The target is a PapB/FocB family fimbrial expression transcriptional regulator from Pseudomonas.

Target sequence: MPQPTSTEAVYLVAGKVSASHYDRLVEKHTDIRSKTAINAMREHLVNGVSQAEACRMHGARPSTVCISLKILQKASGEILELMKEPFYQQAVAGELTEQVSA

Starting binder sequence: SELEKAIKKVAKEVKDSPKKLKKLEEAKEKIEKAPASKLANIMGEIENDMPGVSDKVMGQLGAVILKKVEKLLNENS

A model of the two together, with the target as the first chain:
Amino acid sequence: MPQPTSTEAVYLVAGKVSASHYDRLVEKHTDIRSKTAINAMREHLVNGVSQAEACRMHGARPSTVCISLKILQKASGEILELMKEPFYQQAVAGELTEQVSA
Amino acid sequence: SELEKAIKKVAKEVKDSPKKLKKLEEAKEKIEKAPASKLANIMGEIENDMPGVSDKVMGQLGAVILKKVEKLLNENS
Repeated sequence: MPQPTSTEAVYLVAGKVSASHYDRLVEKHTDIRSKTAINAMREHLVNGVSQAEACRMHGARPSTVCISLKILQKASGEILELMKEPFYQQAVAGELTEQVSA
Repeated sequence: SELEKAIKKVAKEVKDSPKKLKKLEEAKEKIEKAPASKLANIMGEIENDMPGVSDKVMGQLGAVILKKVEKLLNENS
């Protein structure tokens, strides 16, 4: 099965993202600083509110929220790709003990 | 270019402020060089620095920047 590109895959589904997951992703994996965009995206991804309504609720411009969501989805996709590296696969499975060649 | 046209429209609405015109030129240069990951903040900075610009004109700039983001993200797939 071919790997989806980061722009073709929507890894974050509206209403299906926990608040802690969203906040960590924005804070640690993007440079997004606009409070209105951050609040609107949170409403959309965590609570399932439409983008248009989230923009109205938080005073965010639709274009800024759309741009920001694209960047956030790219960051999420990059984390998913990183998790496919053998090191991380082995770490999650508990198979890494140390680098032992002898 | 579409970016130059959108920037000129914003510039018309802030033409009486040399400070905002300077910030706008700086923002244009940032947009031209920036990776996709930075473009949301650049857009937000323009919005914060120029609150008097009409929603229509600011939206046109946002649409141009969005197009650039989509192009850049597709090139890096």

All structures are computed, and every effect on binding is judged from those predictions rather than measured.

The first mutant, M43F, ranks worse than the starting design. Met43, in the binder's third helix, only grazes target Thr64 and Ile67, and with Phe the complex cannot be modelled reliably. A rigid ring may fit here less easily than a flexible chain.

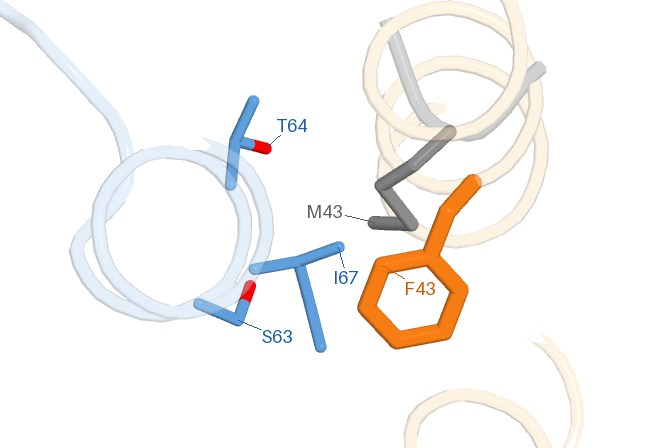
M43F beside target Ser63, Thr64 and Ile67, with the old side chain in gray, the new one in orange and target residues in blue. In every panel, a dashed line is a polar contact in that particular model; the text counts only contacts that most of the models share.

N76W/S77L, at the binder's C-terminus, is expected to hurt. Binder Asn76 lies at the edge of target Lys74, and Ser77 has no regular partner. The two larger, hydrophobic side chains leave the binding mode uncertain, for reasons these sparse contacts do not explain.

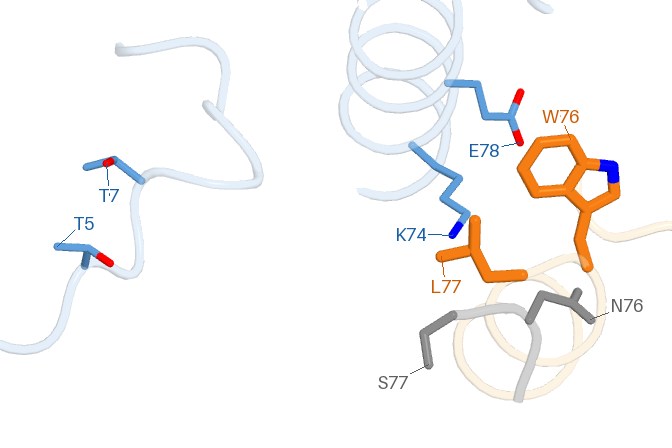
N76W/S77L with target Thr5, Thr7, Lys74 and Glu78.

L66M/N76T ranks about level with the starting design, which is kept. In the binder's fourth helix, Met66 covers target Cys66, Ile67 and Lys70 just as Leu did, while Thr76 only brushes target Lys74 and Glu78. Exchanging one medium-sized hydrophobic side chain for another appears to change little.

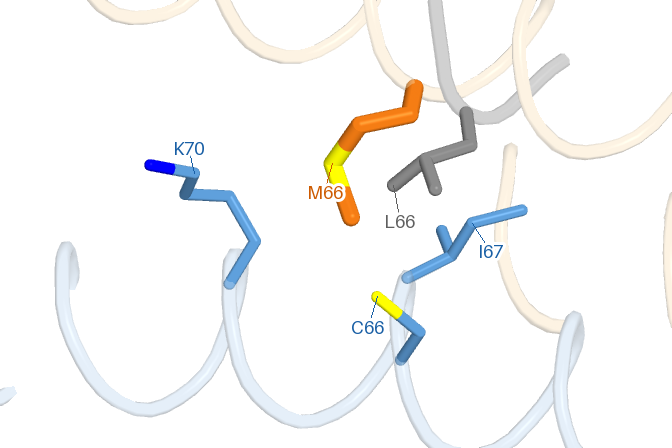
L66M with target Cys66, Ile67 and Lys70.

K5E/V64A/L73F is expected to be a much stronger binder and becomes the best design so far. Binder positions 5 and 64 make no lasting contact with the target before or after. In the fourth helix, Leu73 rests against target Lys70 and Lys74, and Phe73 also reaches Ile71. A broad ring suits a surface formed by an isoleucine and the hydrocarbon stems of lysines, making L73F the likeliest contributor, although this mutant does not isolate it.

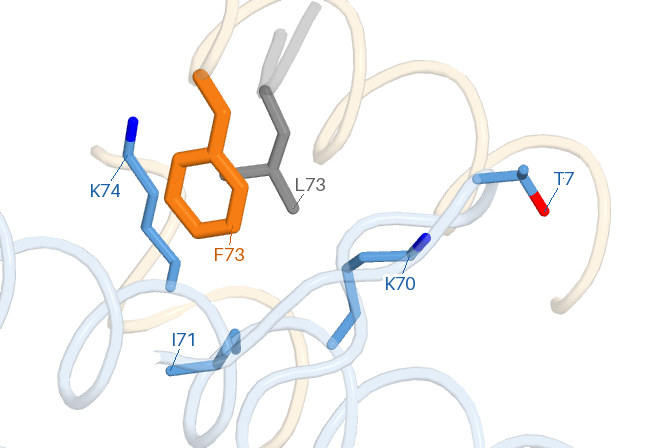
L73F with target Thr7, Lys70, Ile71 and Lys74.

K38R/G62L/I65V ranks far worse and yields no dependable complex. In the best design so far, binder Lys38 forms a salt bridge with target Asp31, Gly62 lies close to target Ser63 and Ile67, and Ile65 leans on that same isoleucine. Arg preserves the charge, so crowding by Leu62 or lost packing from the shorter Val65 may matter more, but their effects cannot be separated.

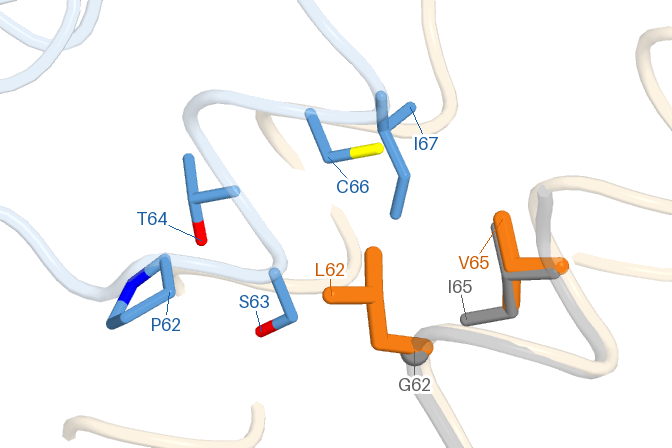
G62L and I65V overlaid on the earlier design's pose, with target Pro62, Ser63, Thr64, Cys66 and Ile67.

K38E/L66F is expected to hurt considerably. Binder Lys38 pairs with target Asp31, and Leu66 sits against target Ile67 and Lys70, whereas the mutant's placement is uncertain. Charge reversal would turn the attraction to Asp31 into repulsion, a plausible cause that leaves the effect of Phe66 unknown.

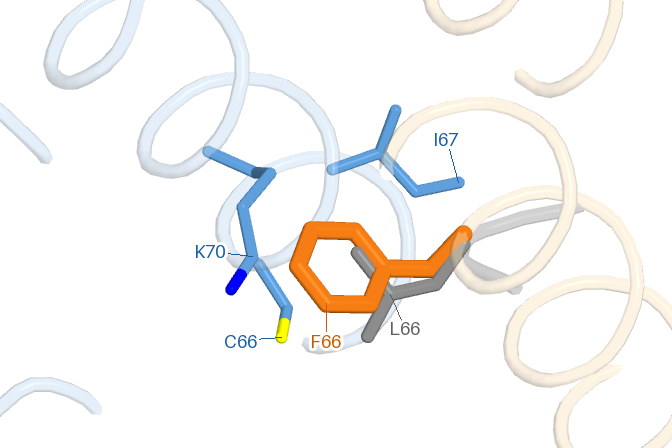
L66F overlaid on the earlier design's pose, with target Cys66, Ile67 and Lys70.

A40T/L66I also ranks far worse. Ala40, in the binder's third helix, nestles against target Ile67 and Ser68, while Thr40 touches Ile32, Ile67 and Ile71 and hydrogen-bonds to Ser68. Binder Ile66 adds target Cys66 to the partners Leu had. Elsewhere, binder Glu45 gains a salt bridge with target Arg33, and binder Glu70 comes near the like-charged target Glu8. That repulsion, or the awkward fit of β-branched residues in helices, may outweigh the added contacts.

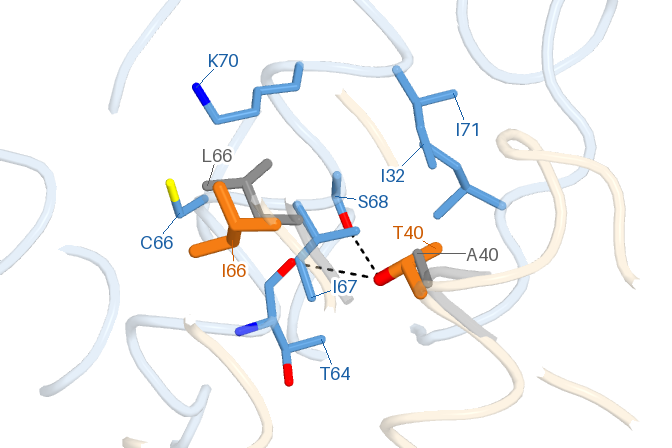
A40T/L66I with target Ile32, Thr64, Cys66, Ile67, Ser68, Lys70 and Ile71.

The single reversion F73L is expected to give a much weaker binder. Leu keeps the contacts with target Lys70 and Lys74 but no longer reaches Ile71, and a salt bridge gained between binder Glu45 and target Arg33 does not compensate. This isolates the value of Phe73 and suggests that it accounts for much of the earlier gain.

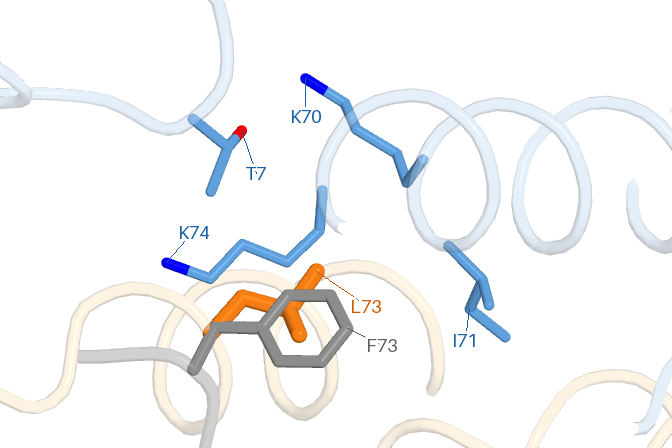
F73L with target Thr7, Lys70, Ile71 and Lys74.

M50F/L66F ranks far below the best design so far. Binder Met50 lies in a loop with no consistent target contact, and Leu66 meets target Ile67 and Lys70. The mutant has no reliable docking arrangement. Phe50 might disturb the binder's own fold, but the contacts do not identify the cause.

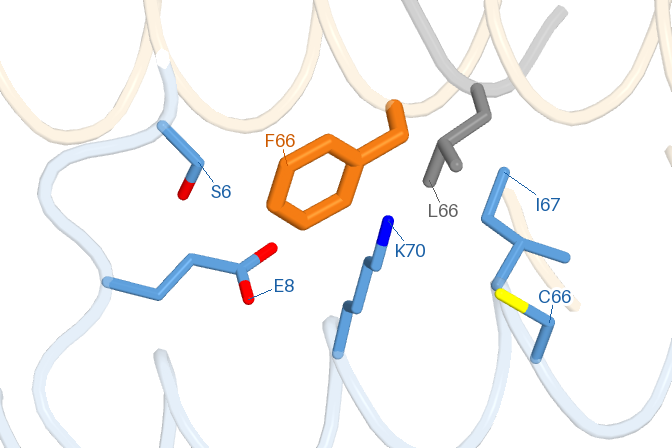
L66F with target Ser6, Glu8, Cys66, Ile67 and Lys70.

For A36M/G44V/L66F, the prediction is again a much weaker binder, with no well-defined complex. In the binder's third helix, Ala36 skims target Ile71 and Gly44 skims target Thr64. Larger hydrophobic groups at these sites could hold the helix away from the target. Phe66 again arrives with other substitutions, so its own effect remains unresolved.

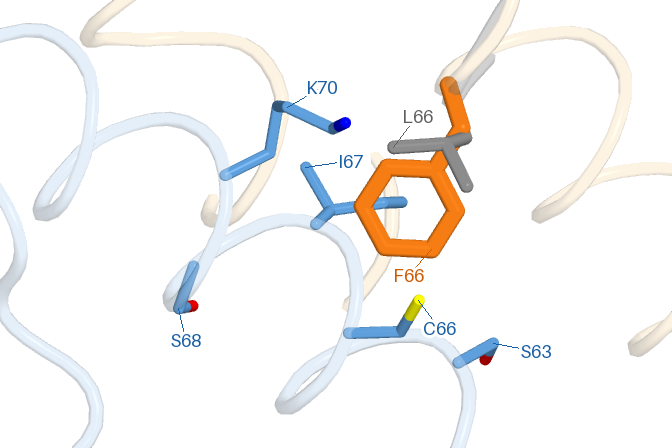
L66F overlaid on the earlier design's pose, with target Ser63, Cys66, Ile67, Ser68 and Lys70.

L66M/V69E/F73W is expected to hurt badly. Binder Leu66, Val69 and Phe73 all touch target Lys70, and replacing them together leaves the binding mode unresolved. Met66 was tolerated earlier, which points toward the other substitutions. Glu69 puts a charge into a hydrophobic cluster, and Trp73 may be too large for the space Phe fills.

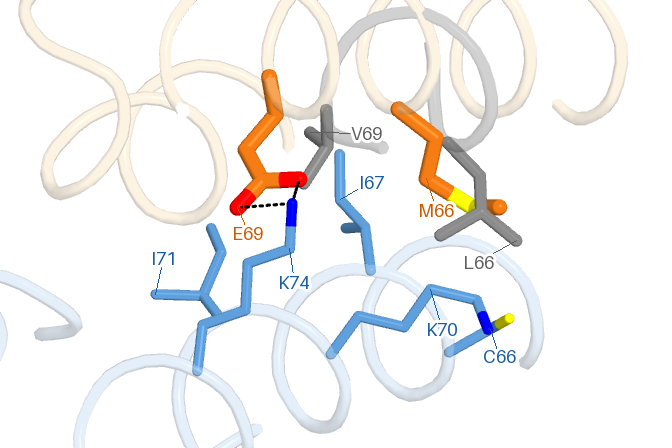
L66M and V69E with target Cys66, Ile67, Lys70, Ile71 and Lys74.

E70A/F73I/S77A ranks far worse, and its complex cannot be predicted with confidence. It removes the salt bridge between binder Glu70 and target Lys70, replaces the ring that spans target Lys70, Ile71 and Lys74, and trims binder Ser77 at the margin of Lys74. Given the result for F73L, losing the ring probably contributes.

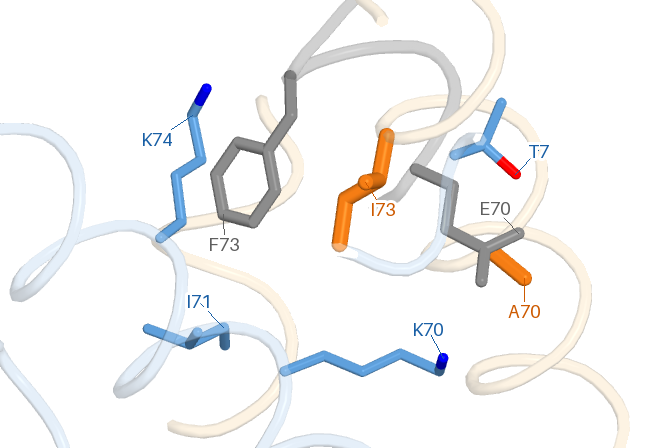
E70A and F73I with target Thr7, Lys70, Ile71 and Lys74.

G44D/L66F is expected to help and replaces the best design so far. Where binder Gly44 only grazed target Thr64, Asp44 meets target Ser34 and hydrogen-bonds to it. Binder Phe66 adds target Cys66 to its contacts with Ile67 and Lys70. Binder Glu45 also gains the salt bridge with target Arg33, while binder Glu47 loses a hydrogen bond to target Ser63. Neither substitution is isolated, but Phe66 evidently can be accommodated, so its earlier failures may reflect the accompanying changes or the absence of Asp44.

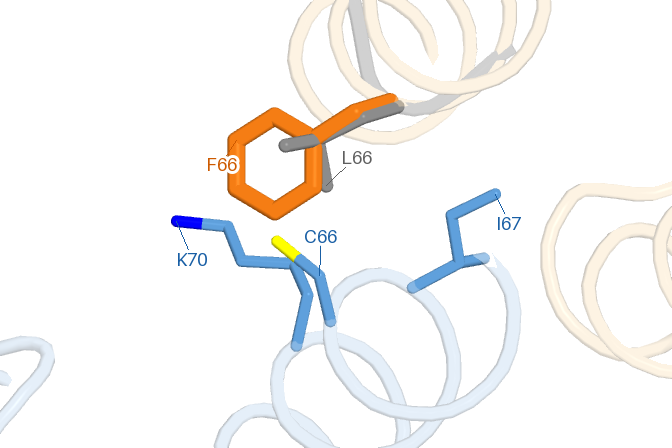
L66F with target Cys66, Ile67 and Lys70.

K38H/M43H ranks worse. Binder His38 touches and hydrogen-bonds to target Asp31, but the salt bridge made by Lys is gone. Binder His43 keeps Met's contact with target Ile67, adds Ser63 and hydrogen-bonds to Thr64. Binder Glu47 and Asn48 also gain hydrogen bonds, to target Ser63 and Arg61 respectively. These polar contacts apparently do not repay the loss of a charge pair and a flexible hydrophobic side chain.

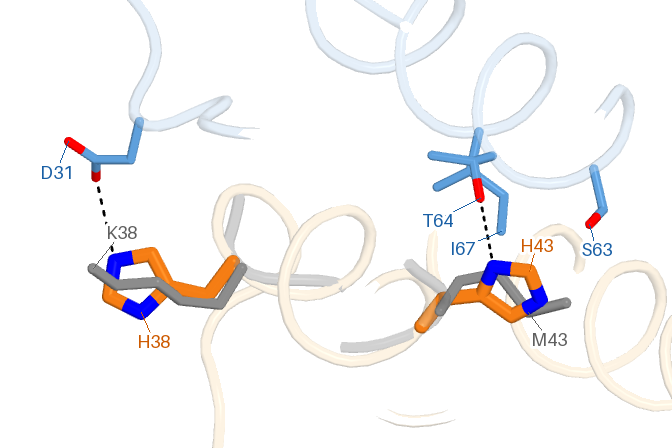
K38H/M43H with target Asp31, Ser63, Thr64 and Ile67.

A40K/E47N is expected to be a far weaker binder, and no trustworthy complex emerges. It puts a long, charged side chain where binder Ala40 fits against target Ile67 and Ser68. It also shortens and neutralizes binder Glu47, which lies along target Arg61 and hydrogen-bonds to Thr64. Either change could be responsible.

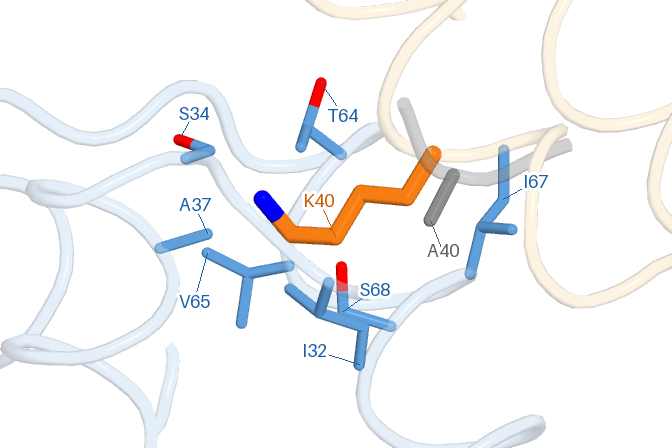
A40K overlaid on the earlier design's pose, with target Ile32, Ser34, Ala37, Thr64, Val65, Ile67 and Ser68.

D55E ranks better and is carried forward with the earlier accepted substitutions. Binder Asp55 formed a salt bridge with target Arg61 in the starting design, but by this stage neither Asp nor Glu holds a persistent target contact. The interface therefore does not explain the gain. Glu generally favors helices more than Asp and may stabilize the binder's fourth helix.

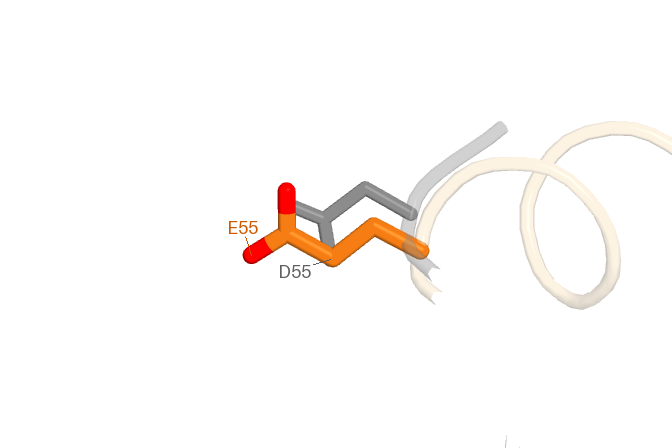
D55E, with no target residue close enough to be drawn.

A40V is expected to hurt severely. Binder Ala40 sits snugly against target Ile67 and Ser68, and with Val the model no longer finds a convincing complex. Because this substitution stands alone, it suggests that the site has little room beyond a methyl group, consistent with the mutants carrying Thr40 and Lys40.

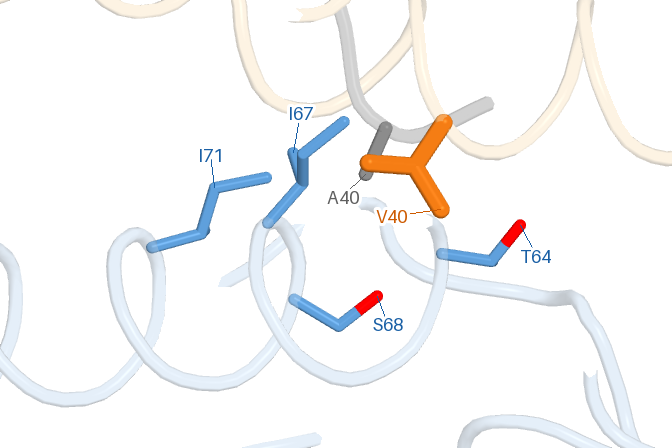
A40V with target Thr64, Ile67, Ser68 and Ile71.

E25K/A63K ranks about the same as the best design so far and is not retained. Neither position, in the binder's second and fourth helices respectively, engages the target before or after. Binder Asn41 gains contact with target Ile32, and binder Asp44 regains its hydrogen bond to target Ser34, without evident benefit. Added positive charge seems tolerated at these sites.

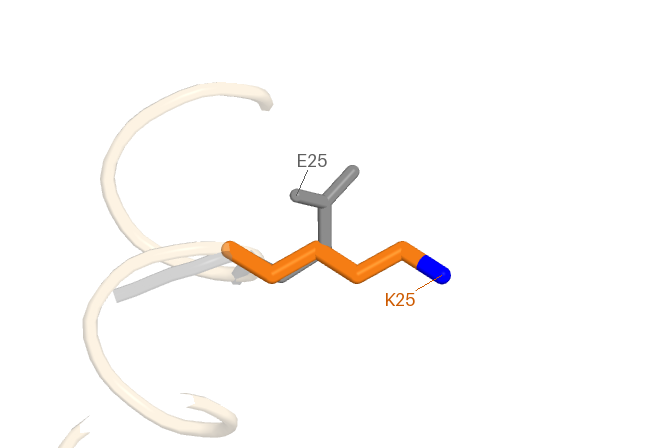
E25K, with no target residue close enough to be drawn.

F66L/F73L ranks far worse. Binder Leu66 reaches the same target residues as Phe, namely Cys66, Ile67 and Lys70, but Leu73 retains only Lys74 and loses Lys70 and Ile71. Binder Asp44 hydrogen-bonds to target Ser34 and binder Glu70 forms a salt bridge with target Lys70, yet these do not offset the change. The result agrees with the importance of Phe73 without establishing a separate benefit for Phe66.

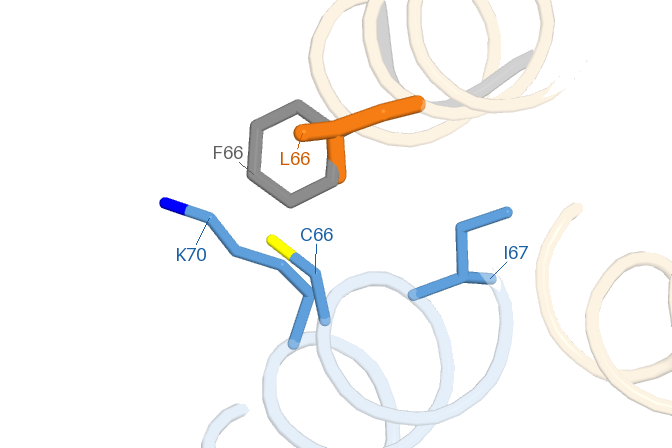
F66L with target Cys66, Ile67 and Lys70.

The best design overall carries K5E/G44D/D55E/V64A/L66F/L73F. It ranks far better than the starting design, and its interface is predicted with confidence.

Final binder sequence: SELEEAIKKVAKEVKDSPKKLKKLEEAKEKIEKAPASKLANIMDEIENDMPGVSEKVMGQLGAAIFKKVEKLFNENS

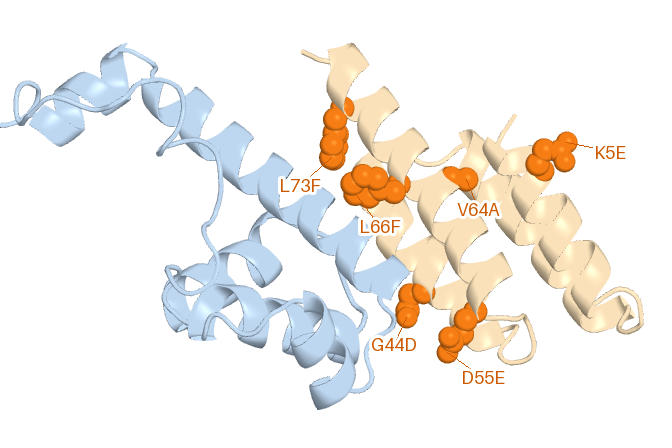
The final complex, with the target in pale blue, the binder in pale orange and side chains that differ from the start as orange spheres.

The predictions favor a binder that covers the target helix bearing Cys66, Ile67, Lys70, Ile71 and Lys74 with hydrophobic side chains from its own fourth helix. Phe73 is the best-supported choice, because it spans both lysines and Ile71. Binder Ile65, Val69 and a sizeable hydrophobic residue at position 66, here Phe, complete this patch. In the binder's third helix, the predictions favor a small Ala40 against target Ile67 and Ser68, and a flexible Met43 beside Ser63 and Ile67.

Polar contacts border this core, although their individual contributions are not isolated. Binder Lys38 pairs with target Asp31, Asn41 hydrogen-bonds to the backbone of Asp31 and Arg33, and Asp44 lies against Ser34 and Thr64. Binder Glu47 and Asn48 engage target Arg61, with Glu47 also bonding to Thr64. Glu55 is favored without contacting the target directly.

The predictions argue most clearly against enlarging binder position 40, losing the phenyl ring at 73 or placing one at 43. Mutants that remove the positive charge at 38 also rank worse, though always with a second substitution. Extra hydrogen bonds and salt bridges do not appear to make up for a poorer fit against the target helix.